# Fitting a helical minibinder to an arginine-rich sheet

How do you bind a surface that is both greasy and positively charged? Nonpolar side chains favor burial, while arginines need water or a polar partner. This site on the alanine, arginine and proline rich protein from Nocardia mixed the two, mostly along β-strands.

Target sequence: MRRACSSRADTDDHRRAREFAWQMVRIVLEVVDGRRPVAQLAARADPVVVAVVRTLRAADSAPGRSLGAGVPSRLRVMMVDGRAAEFCATYTRGDQTFAMAGRLVRDRRSGWRVQVLRLL

The binder had 71 residues and met the site with an N-terminal loop and two helices.

Starting sequence: NNSKNVFSKEELERWLKRLEESGEANEKKLKELIAEGGKEAEKQIKQLKKEMKDLLDLYQDVKKLYDKQFN

Co-folded model of the target and the binder:
Amino acid sequence: MRRACSSRADTDDHRRAREFAWQMVRIVLEVVDGRRPVAQLAARADPVVVAVVRTLRAADSAPGRSLGAGVPSRLRVMMVDGRAAEFCATYTRGDQTFAMAGRLVRDRRSGWRVQVLRLL
Amino acid sequence: NNSKNVFSKEELERWLKRLEESGEANEKKLKELIAEGGKEAEKQIKQLKKEMKDLLDLYQDVKKLYDKQFN
Repeated sequence: MRRACSSRADTDDHRRAREFAWQMVRIVLEVVDGRRPVAQLAARADPVVVAVVRTLRAADSAPGRSLGAGVPSRLRVMMVDGRAAEFCATYTRGDQTFAMAGRLVRDRRSGWRVQVLRLL
Repeated sequence: NNSKNVFSKEELERWLKRLEESGEANEKKLKELIAEGGKEAEKQIKQLKKEMKDLLDLYQDVKKLYDKQFN
């Protein structure tokens, strides 16, 4: 039988993962768009994720980049377990909608970070 | 380009399926709350309807992108 304290801990993990994902969606878009230093993403993301974003920024090749700044719109986070979550988000540039998805992992000592990132 | 940073068709299909399943679960929970009734159920129904709208909007956005990209 599950206790109420256990349910609240699971809800708190989801809430924290969602807050982190929301921040990361904004940070990724700002970095890709040249509005935020890459170092601020690098502090919270695996090196392969940083490399992807750096490449998109350097080549000015993010989806729909010419349409304007990327603005976060919607987010769904799904917990995999207590240390991992996956997310799907949408964002807009001008009047068009695009998508972002990825995987978040939590280290007990260093907190959440982005392990996988996809853009469309 | 075969970069790991680009959505595959299969990844988008998996997300669409997961979003559909979440929507079905929300609809079931909504029916249960309506049948339960009362002040607390009404508060939860209001919150759930907001979550259901957000989920539907996300699903529709992802589906449109999928159709544009792959069909």

A script chose the mutations and applied them to the best design so far, called the template. All structures and binding effects here, however believable, were computed rather than measured.

## L58I

Binder Leu58, in the second helix, rested against target Arg74, Arg76 and Thr90. The predicted outcome of changing it to isoleucine was a large loss of binding.

The mutant could not be placed reliably on the target, leaving no contacts to interpret. Isoleucine branches closer to the backbone than leucine and may have fitted poorly among this template's side chains. The starting design stayed.

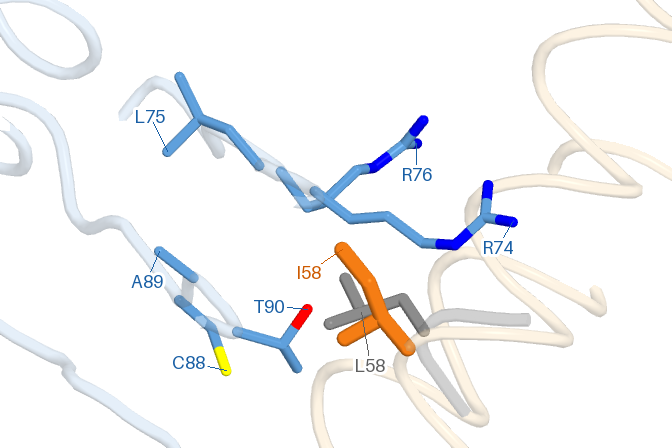
L58I near target Arg74, Arg76 and Thr90, with the old side chain gray, the new one orange and target residues blue. Throughout, dashed lines are the polar contacts of just the one model drawn; the text counts only contacts that most of the models share.

## D57K

Binder Asp57, also in the second helix, formed a salt bridge with target Arg74. In silico, reversing its charge with D57K raised affinity, and this mutant became the template.

Lys57 still lay against Arg74 without the bridge, and binder Asp61 lost touch with target Thr90. These contacts did not explain the gain. Possibly Asp57 was dispensable because binder Asp54 could pair with the same arginine.

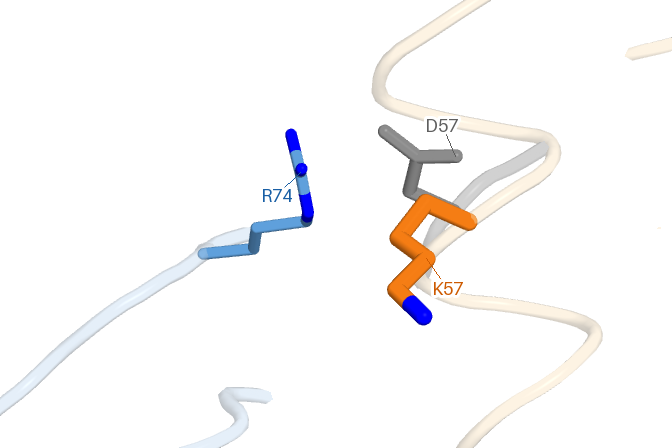
D57K beside target Arg74.

## E11Q

In the first helix, binder Glu11 made a salt bridge with target Arg118. If I had to sum up the prediction for E11Q in a word, it would be worse.

Gln11 found no lasting partner, and binder Phe7 came away from target Leu119. Glutamine has nearly the shape of glutamate, so the missing charge was the likely cause. Glu11 was kept.

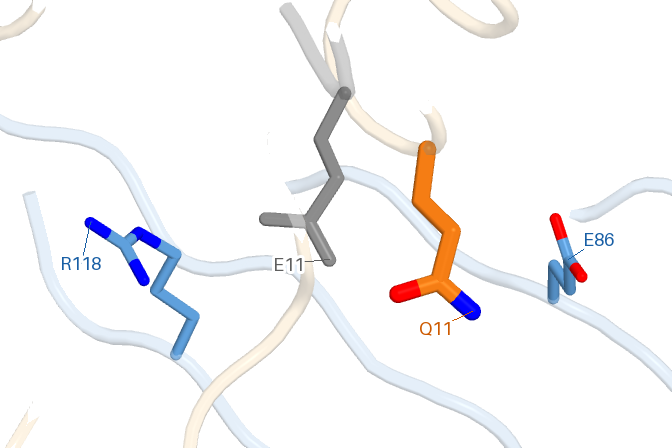
E11Q with target Glu86 and Arg118.

## N5I

Asn5, in the binder's loop, touched target Val52 and shared a backbone hydrogen bond with target Leu119. Against the template, N5I roughly tied on predicted affinity and was not adopted.

Ile5 preserved both interactions and added packing against target Leu56, Leu117, Arg118 and Leu119. The extra contact brought no evident reward, perhaps because the backbone bond mattered more than the side chain.

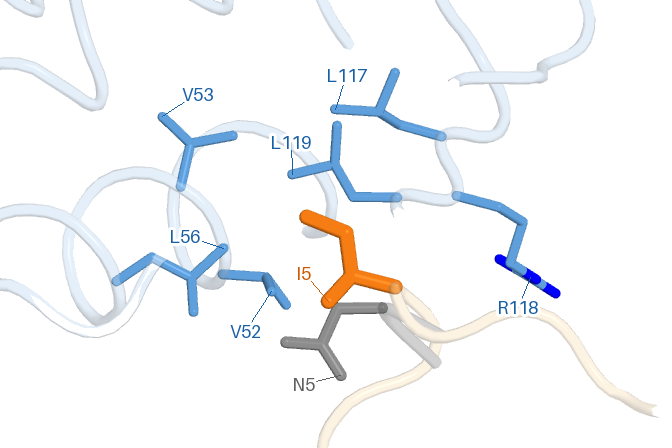
N5I among target Val52, Leu56, Leu117 and Leu119.

## L65M

Binder Leu65, late in the second helix, sat on target Phe98 and Ala99. As far as modelled binding went, L65M was strongly detrimental.

Met65 kept those neighbors and also reached target Thr97 and Leu120, while binder Phe7 lost target Leu119. The contacts hardly accounted for so large a drop, although holding a flexible methionine still may have carried a cost. The template was unchanged.

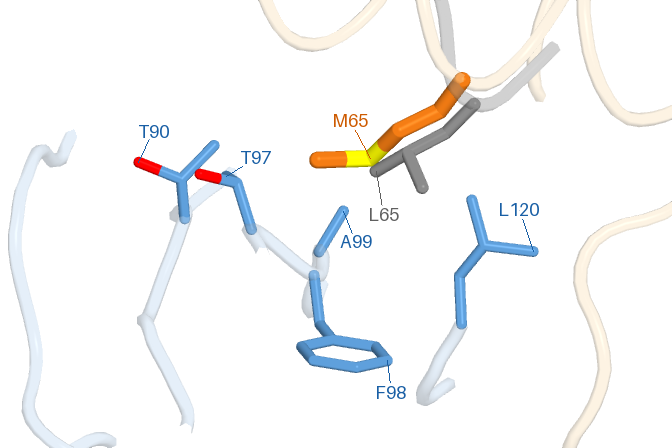
L65M over target Thr97, Phe98, Ala99 and Leu120.

## L65I

The same binder leucine, lying on target Phe98 and Ala99, next became isoleucine. Predicted binding with L65I held about steady, and Leu65 stayed.

Ile65 touched the same target residues as methionine had, and binder Lys4 lost its backbone hydrogen bond to target Arg118. With the same neighbors giving such different outcomes, the position may have preferred a branched, less flexible side chain.

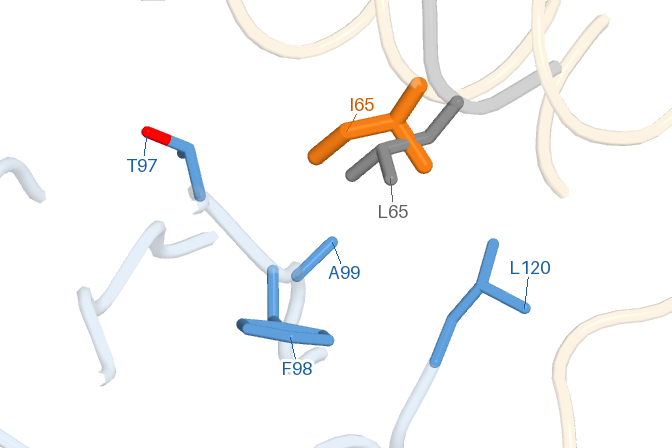
L65I over target Thr97, Phe98, Ala99 and Leu120.

## F7W+K57D+D61N

Phe7, in the binder's loop, covered target Ala99 to Ala101 and Arg118 to Leu120. Binder Lys57 and Asp61 touched target Arg74 and Thr97, respectively. The computed outcome of F7W+K57D+D61N was a loss of binding, so none was kept.

Trp7 added target Cys88 and a hydrogen bond to the Arg118 backbone. Asp57 regained its salt bridge, and Asn61 stayed on Thr97. Undoing the favorable D57K plausibly contributed, but the three effects could not be separated.

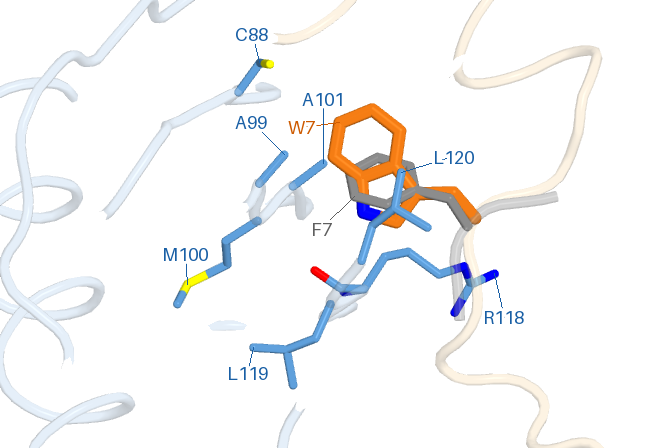
F7W with target Cys88, Ala99, Ala101, Arg118 and Leu120.

## V6F+F7V+K57M

Binder Val6 only grazed target Arg118 and Leu119, beside the broad footprint of binder Phe7, while Lys57 leaned on target Arg74. Against the template, V6F+F7V+K57M lost on predicted affinity and was dropped.

Phe6 reached target Pro63. Val7 made a backbone hydrogen bond with Leu119 but no longer covered target Ala99 to Ala101. Met57 remained on Arg74, which traded its salt bridge with binder Asp54 for one with binder Asp61. No single mutation could be blamed.

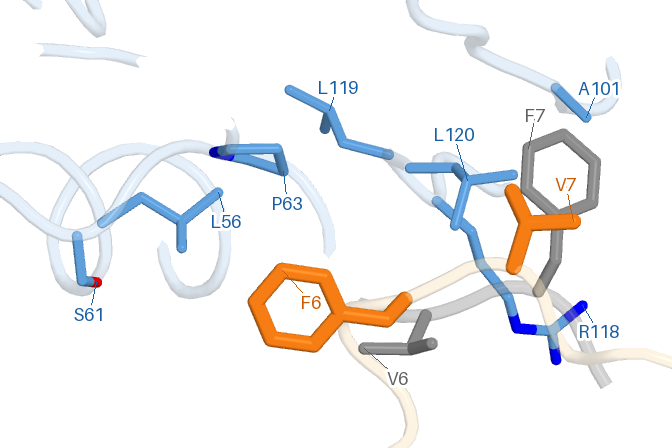
V6F+F7V near target Pro63, Arg118, Leu119 and Leu120.

## D61A

Binder Asp61, in the second helix, rested on target Thr97. For predicted binding, trimming it to alanine was detrimental.

Ala61 only skimmed target Thr90 and Thr97. Alanine suits a helix, but its methyl group was probably too short to span the gap to the sheet. The template kept Asp61.

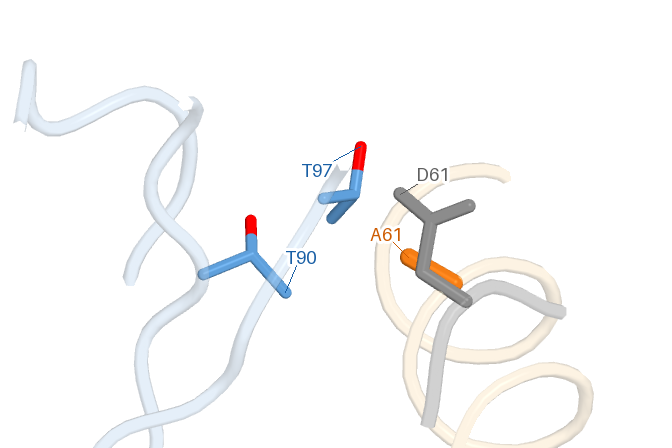
D61A opposite target Thr90 and Thr97.

## D61L

This mutant put leucine in place of the binder aspartate facing target Thr97. Modelled binding with D61L worsened, and it was set aside.

The binder shifted, bringing Leu61 onto target Ala99, Met100, Ala101 and Leu120. Its loop made new contacts but lost the backbone hydrogen bonds from Lys4 and Asn5 to target Arg118 and Leu119. Leucine may have been too long to fit without displacing the binder.

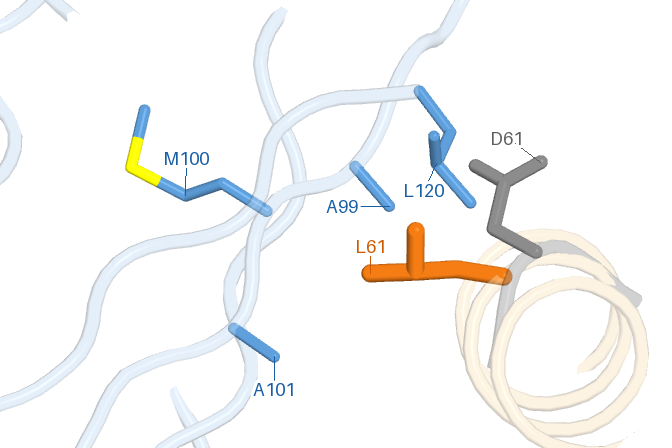
D61L near target Ala99, Met100, Ala101 and Leu120, with the old binder overlaid on the new pose.

## L12F+D54A+K57Y

Binder Leu12, in the first helix, touched target Leu120. In the second, Asp54 formed a salt bridge with target Arg74, and Lys57 lay alongside that arginine. The predicted outcome of L12F+D54A+K57Y was a large loss of binding.

Phe12 and Tyr57 kept their predecessors' partners, but Ala54 scarcely reached Arg74, and binder Lys4 and Asn5 lost their backbone hydrogen bonds. The missing bridge, the added aromatic bulk or both could have been responsible. All three mutations were discarded.

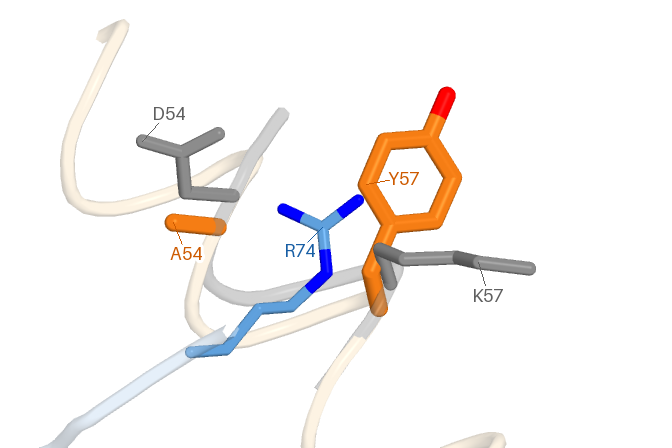
D54A+K57Y around target Arg74.

## R18K

Binder Arg18, in the first helix, lay across target Met78 and formed a salt bridge with target Glu86. In silico, R18K lowered affinity, so arginine stayed.

Lys18 retained both interactions, leaving no obvious explanation in the contacts. Arginine's flat guanidinium group may have offered better packing and hydrogen-bond geometry than lysine's amine.

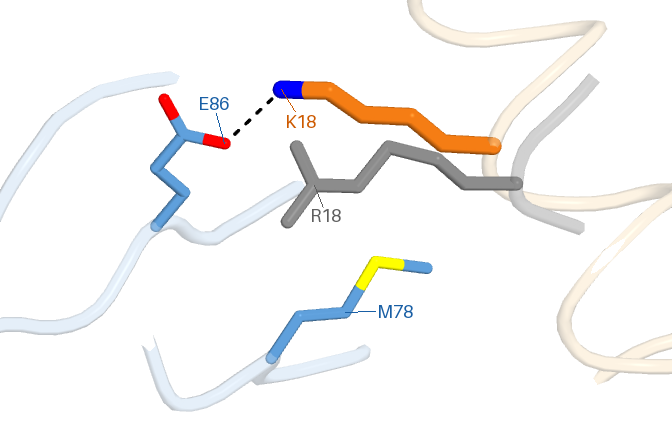
R18K with target Met78 and Glu86.

## L19D

Next along the helix, binder Leu19 pressed against target Arg76. In brief, the prediction for L19D was much worse.

Asp19 gained a salt bridge with Arg76, but binder Phe7 lost target Ala99, Met100 and Leu119. The ion pair probably could not repay the cost of removing a hydrophobic side chain and partly burying a carboxylate. Leu19 was retained.

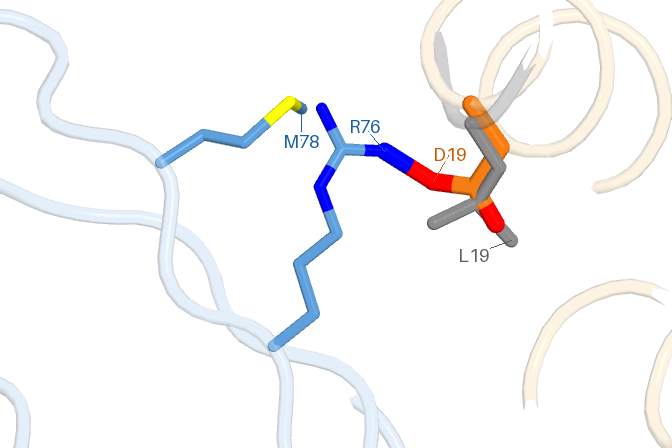
L19D beside target Arg76 and Met78.

## L58Y

Here tyrosine replaced binder Leu58, which nestled among target Arg74, Arg76 and Thr90. Against the template, L58Y lost heavily on predicted affinity and was rejected.

No dependable bound arrangement emerged. As with L58I, this suggested a spot sensitive to shape, perhaps too cramped for an aromatic ring.

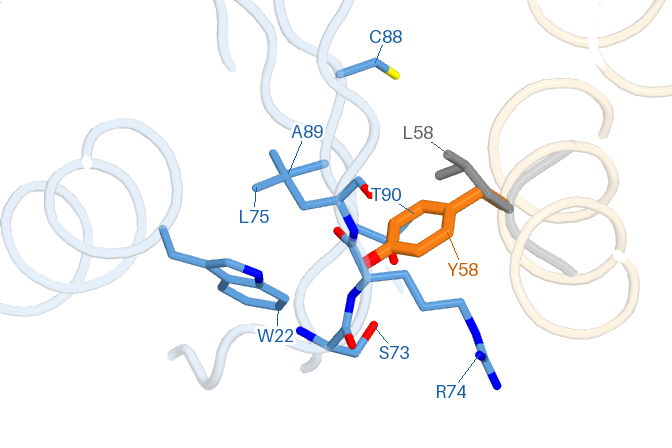
L58Y overlaid on the earlier design's pose, near target Arg74, Leu75, Cys88 and Thr90.

## R18L

Binder Arg18, the partner of target Met78 and Glu86, was changed to leucine. As far as computed binding went, R18L was detrimental.

Leu18 made no persistent contact with the target. Taken with the lysine mutant, this suggested that arginine's reach, charge and head group all counted, and it remained in the template.

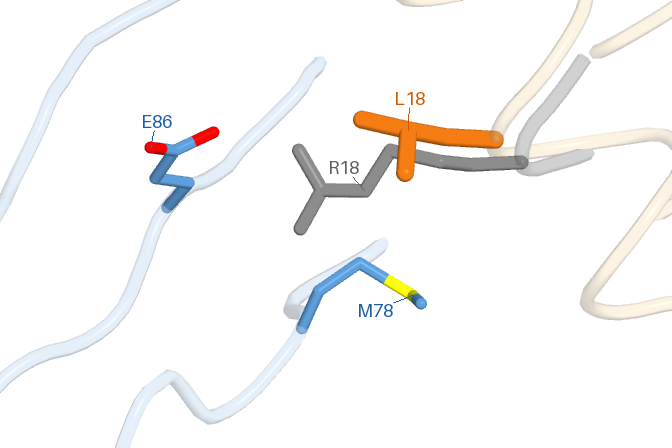
R18L with target Met78 and Glu86.

## V6I

Val6, in the binder's loop, brushed target Arg118 and Leu119. Predicted binding with V6I held at about the same level, and valine stayed.

Ile6 made only glancing contact with those residues and target Leu120, while binder Lys4 lost its backbone hydrogen bond. The side chain was probably too peripheral for one more carbon to matter.

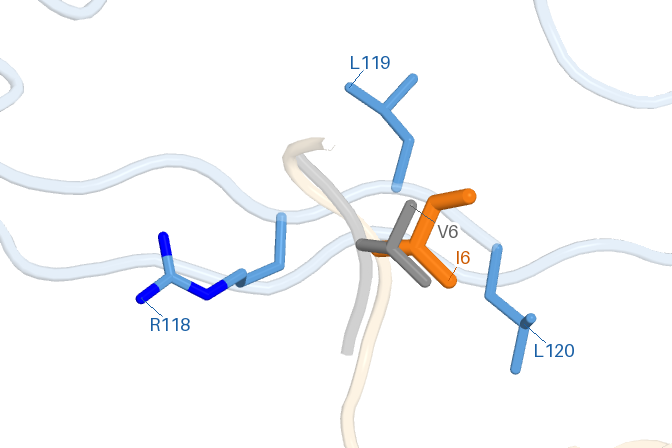
V6I near target Arg118, Leu119 and Leu120.

## N26D

Binder Asn26, in the first helix, had no regular partner on the target. The predicted outcome of N26D was a gain in binding, and it joined D57K in the template.

Asp26 formed a salt bridge with target Arg76. Binder Trp15 gained target Ala101 and Gly102, and binder Leu19 gained target Met78. In the binder's loop, Lys4 lost its backbone bond and Phe7 left target Ala99 and Met100. Unlike L19D, this mutation gave Arg76 an acidic partner without sacrificing a leucine, which likely made the difference.

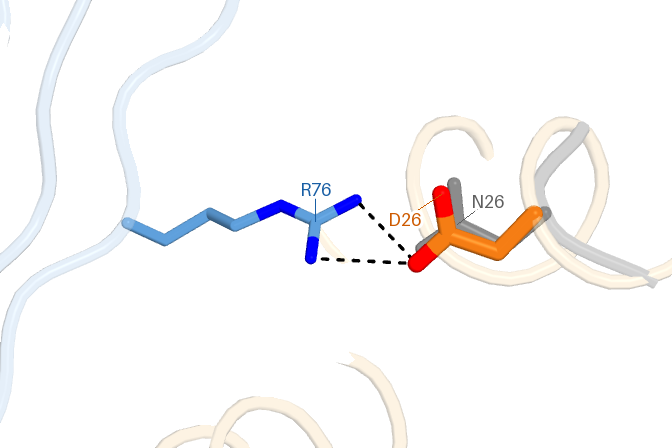
N26D beside target Arg76, with the old binder overlaid on the new pose.

## F7A+L58I+D61V

In the updated template, binder Phe7 touched only target Leu120. Binder Leu58 sat on target Arg74, Leu75 and Cys88, and binder Asp61 on target Thr97. In a word, the prediction for F7A+L58I+D61V was better, and all three were carried forward.

Ala7 touched target Arg118, Ile58 added target Arg76 and Thr90 to leucine's contacts, and Val61 settled on target Thr90, Phe98 and Ala99. Binder Leu65 gave up those last two, while binder Asn5 gained packing on target Leu56 and Leu119.

L58I alone had fared very poorly in the starting design, so its surroundings evidently mattered. Valine, between alanine and leucine in size, may have fitted well one turn from Ile58. Still, no mutant isolated its effect or that of F7A, and the template had also acquired D57K and N26D.

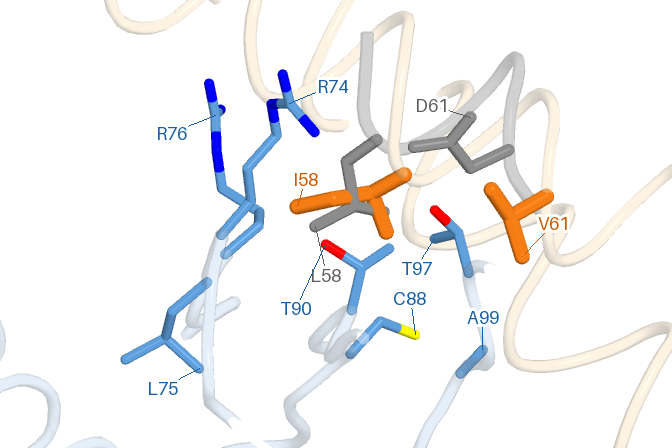
L58I+D61V against target Arg74, Arg76, Cys88, Thr90 and Ala99.

## E51W

Binder Glu51, in the second helix, made a backbone hydrogen bond to target Arg76. Against the template, E51W about tied on predicted affinity and was not taken up.

Trp51 preserved that bond and leaned on the target's own Arg18. A backbone interaction can survive a change of side chain, and the added ring apparently contributed little overall.

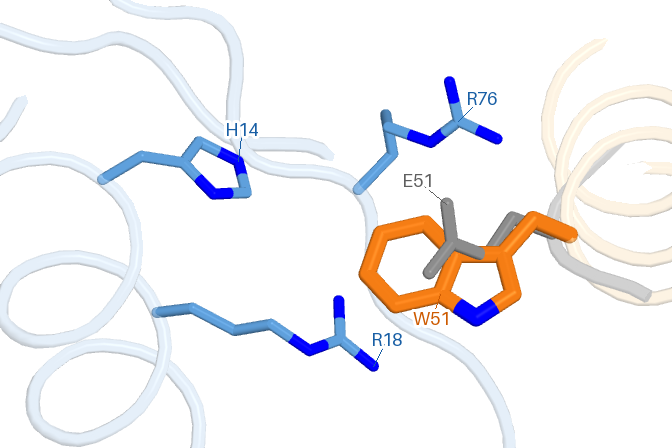
E51W near target His14, Arg18 and Arg76.

## The resulting design

The best design was D57K+N26D+F7A+L58I+D61V. It was predicted to bind far better than the start, with a confidently modelled interface.

Final sequence: NNSKNVASKEELERWLKRLEESGEADEKKLKELIAEGGKEAEKQIKQLKKEMKDLLKIYQVVKKLYDKQFN

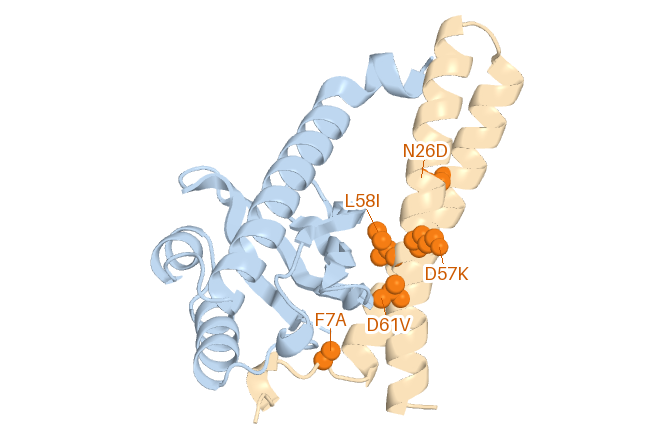
The whole final complex, with the target pale blue, the binder pale orange and side chains that differ from the start as orange spheres.

## What this target wants from a binder

The predictions favored a nonpolar center on the sheet. Binder Trp15 covered target Cys88, Ala101 and Gly102, and binder Leu19 lay on target Arg76, Met78 and Cys88. Binder Ile58 and Val61 met over target Thr90, while binder Leu12, Val62 and Leu65 gathered around target Leu120. Branched aliphatic side chains did best at binder positions 58, 61 and 65, although Ile58 and Val61 were favored only as a set with Ala7.

Around that center, the predictions favored well-placed charges: binder Glu11 for target Arg118, Asp26 for target Arg76, Asp54 for target Arg74, and Arg18 for target Glu86. Another acid near Arg74 was not preferred, since lysine outranked aspartate at binder position 57. In the loop, binder Asn5 hydrogen-bonded to the backbone of target Leu119, and larger nonpolar side chains at binder positions 5, 6 or 51 offered no predicted advantage on their own.

The changes to avoid, by these predictions, were an acid at binder position 19, tyrosine at 58, methionine at 65, alanine or leucine at 61, and the loss of Glu11 or Arg18. Added contacts often failed to improve modelled binding, so each side chain was best judged together with its neighbors and with whatever it displaced.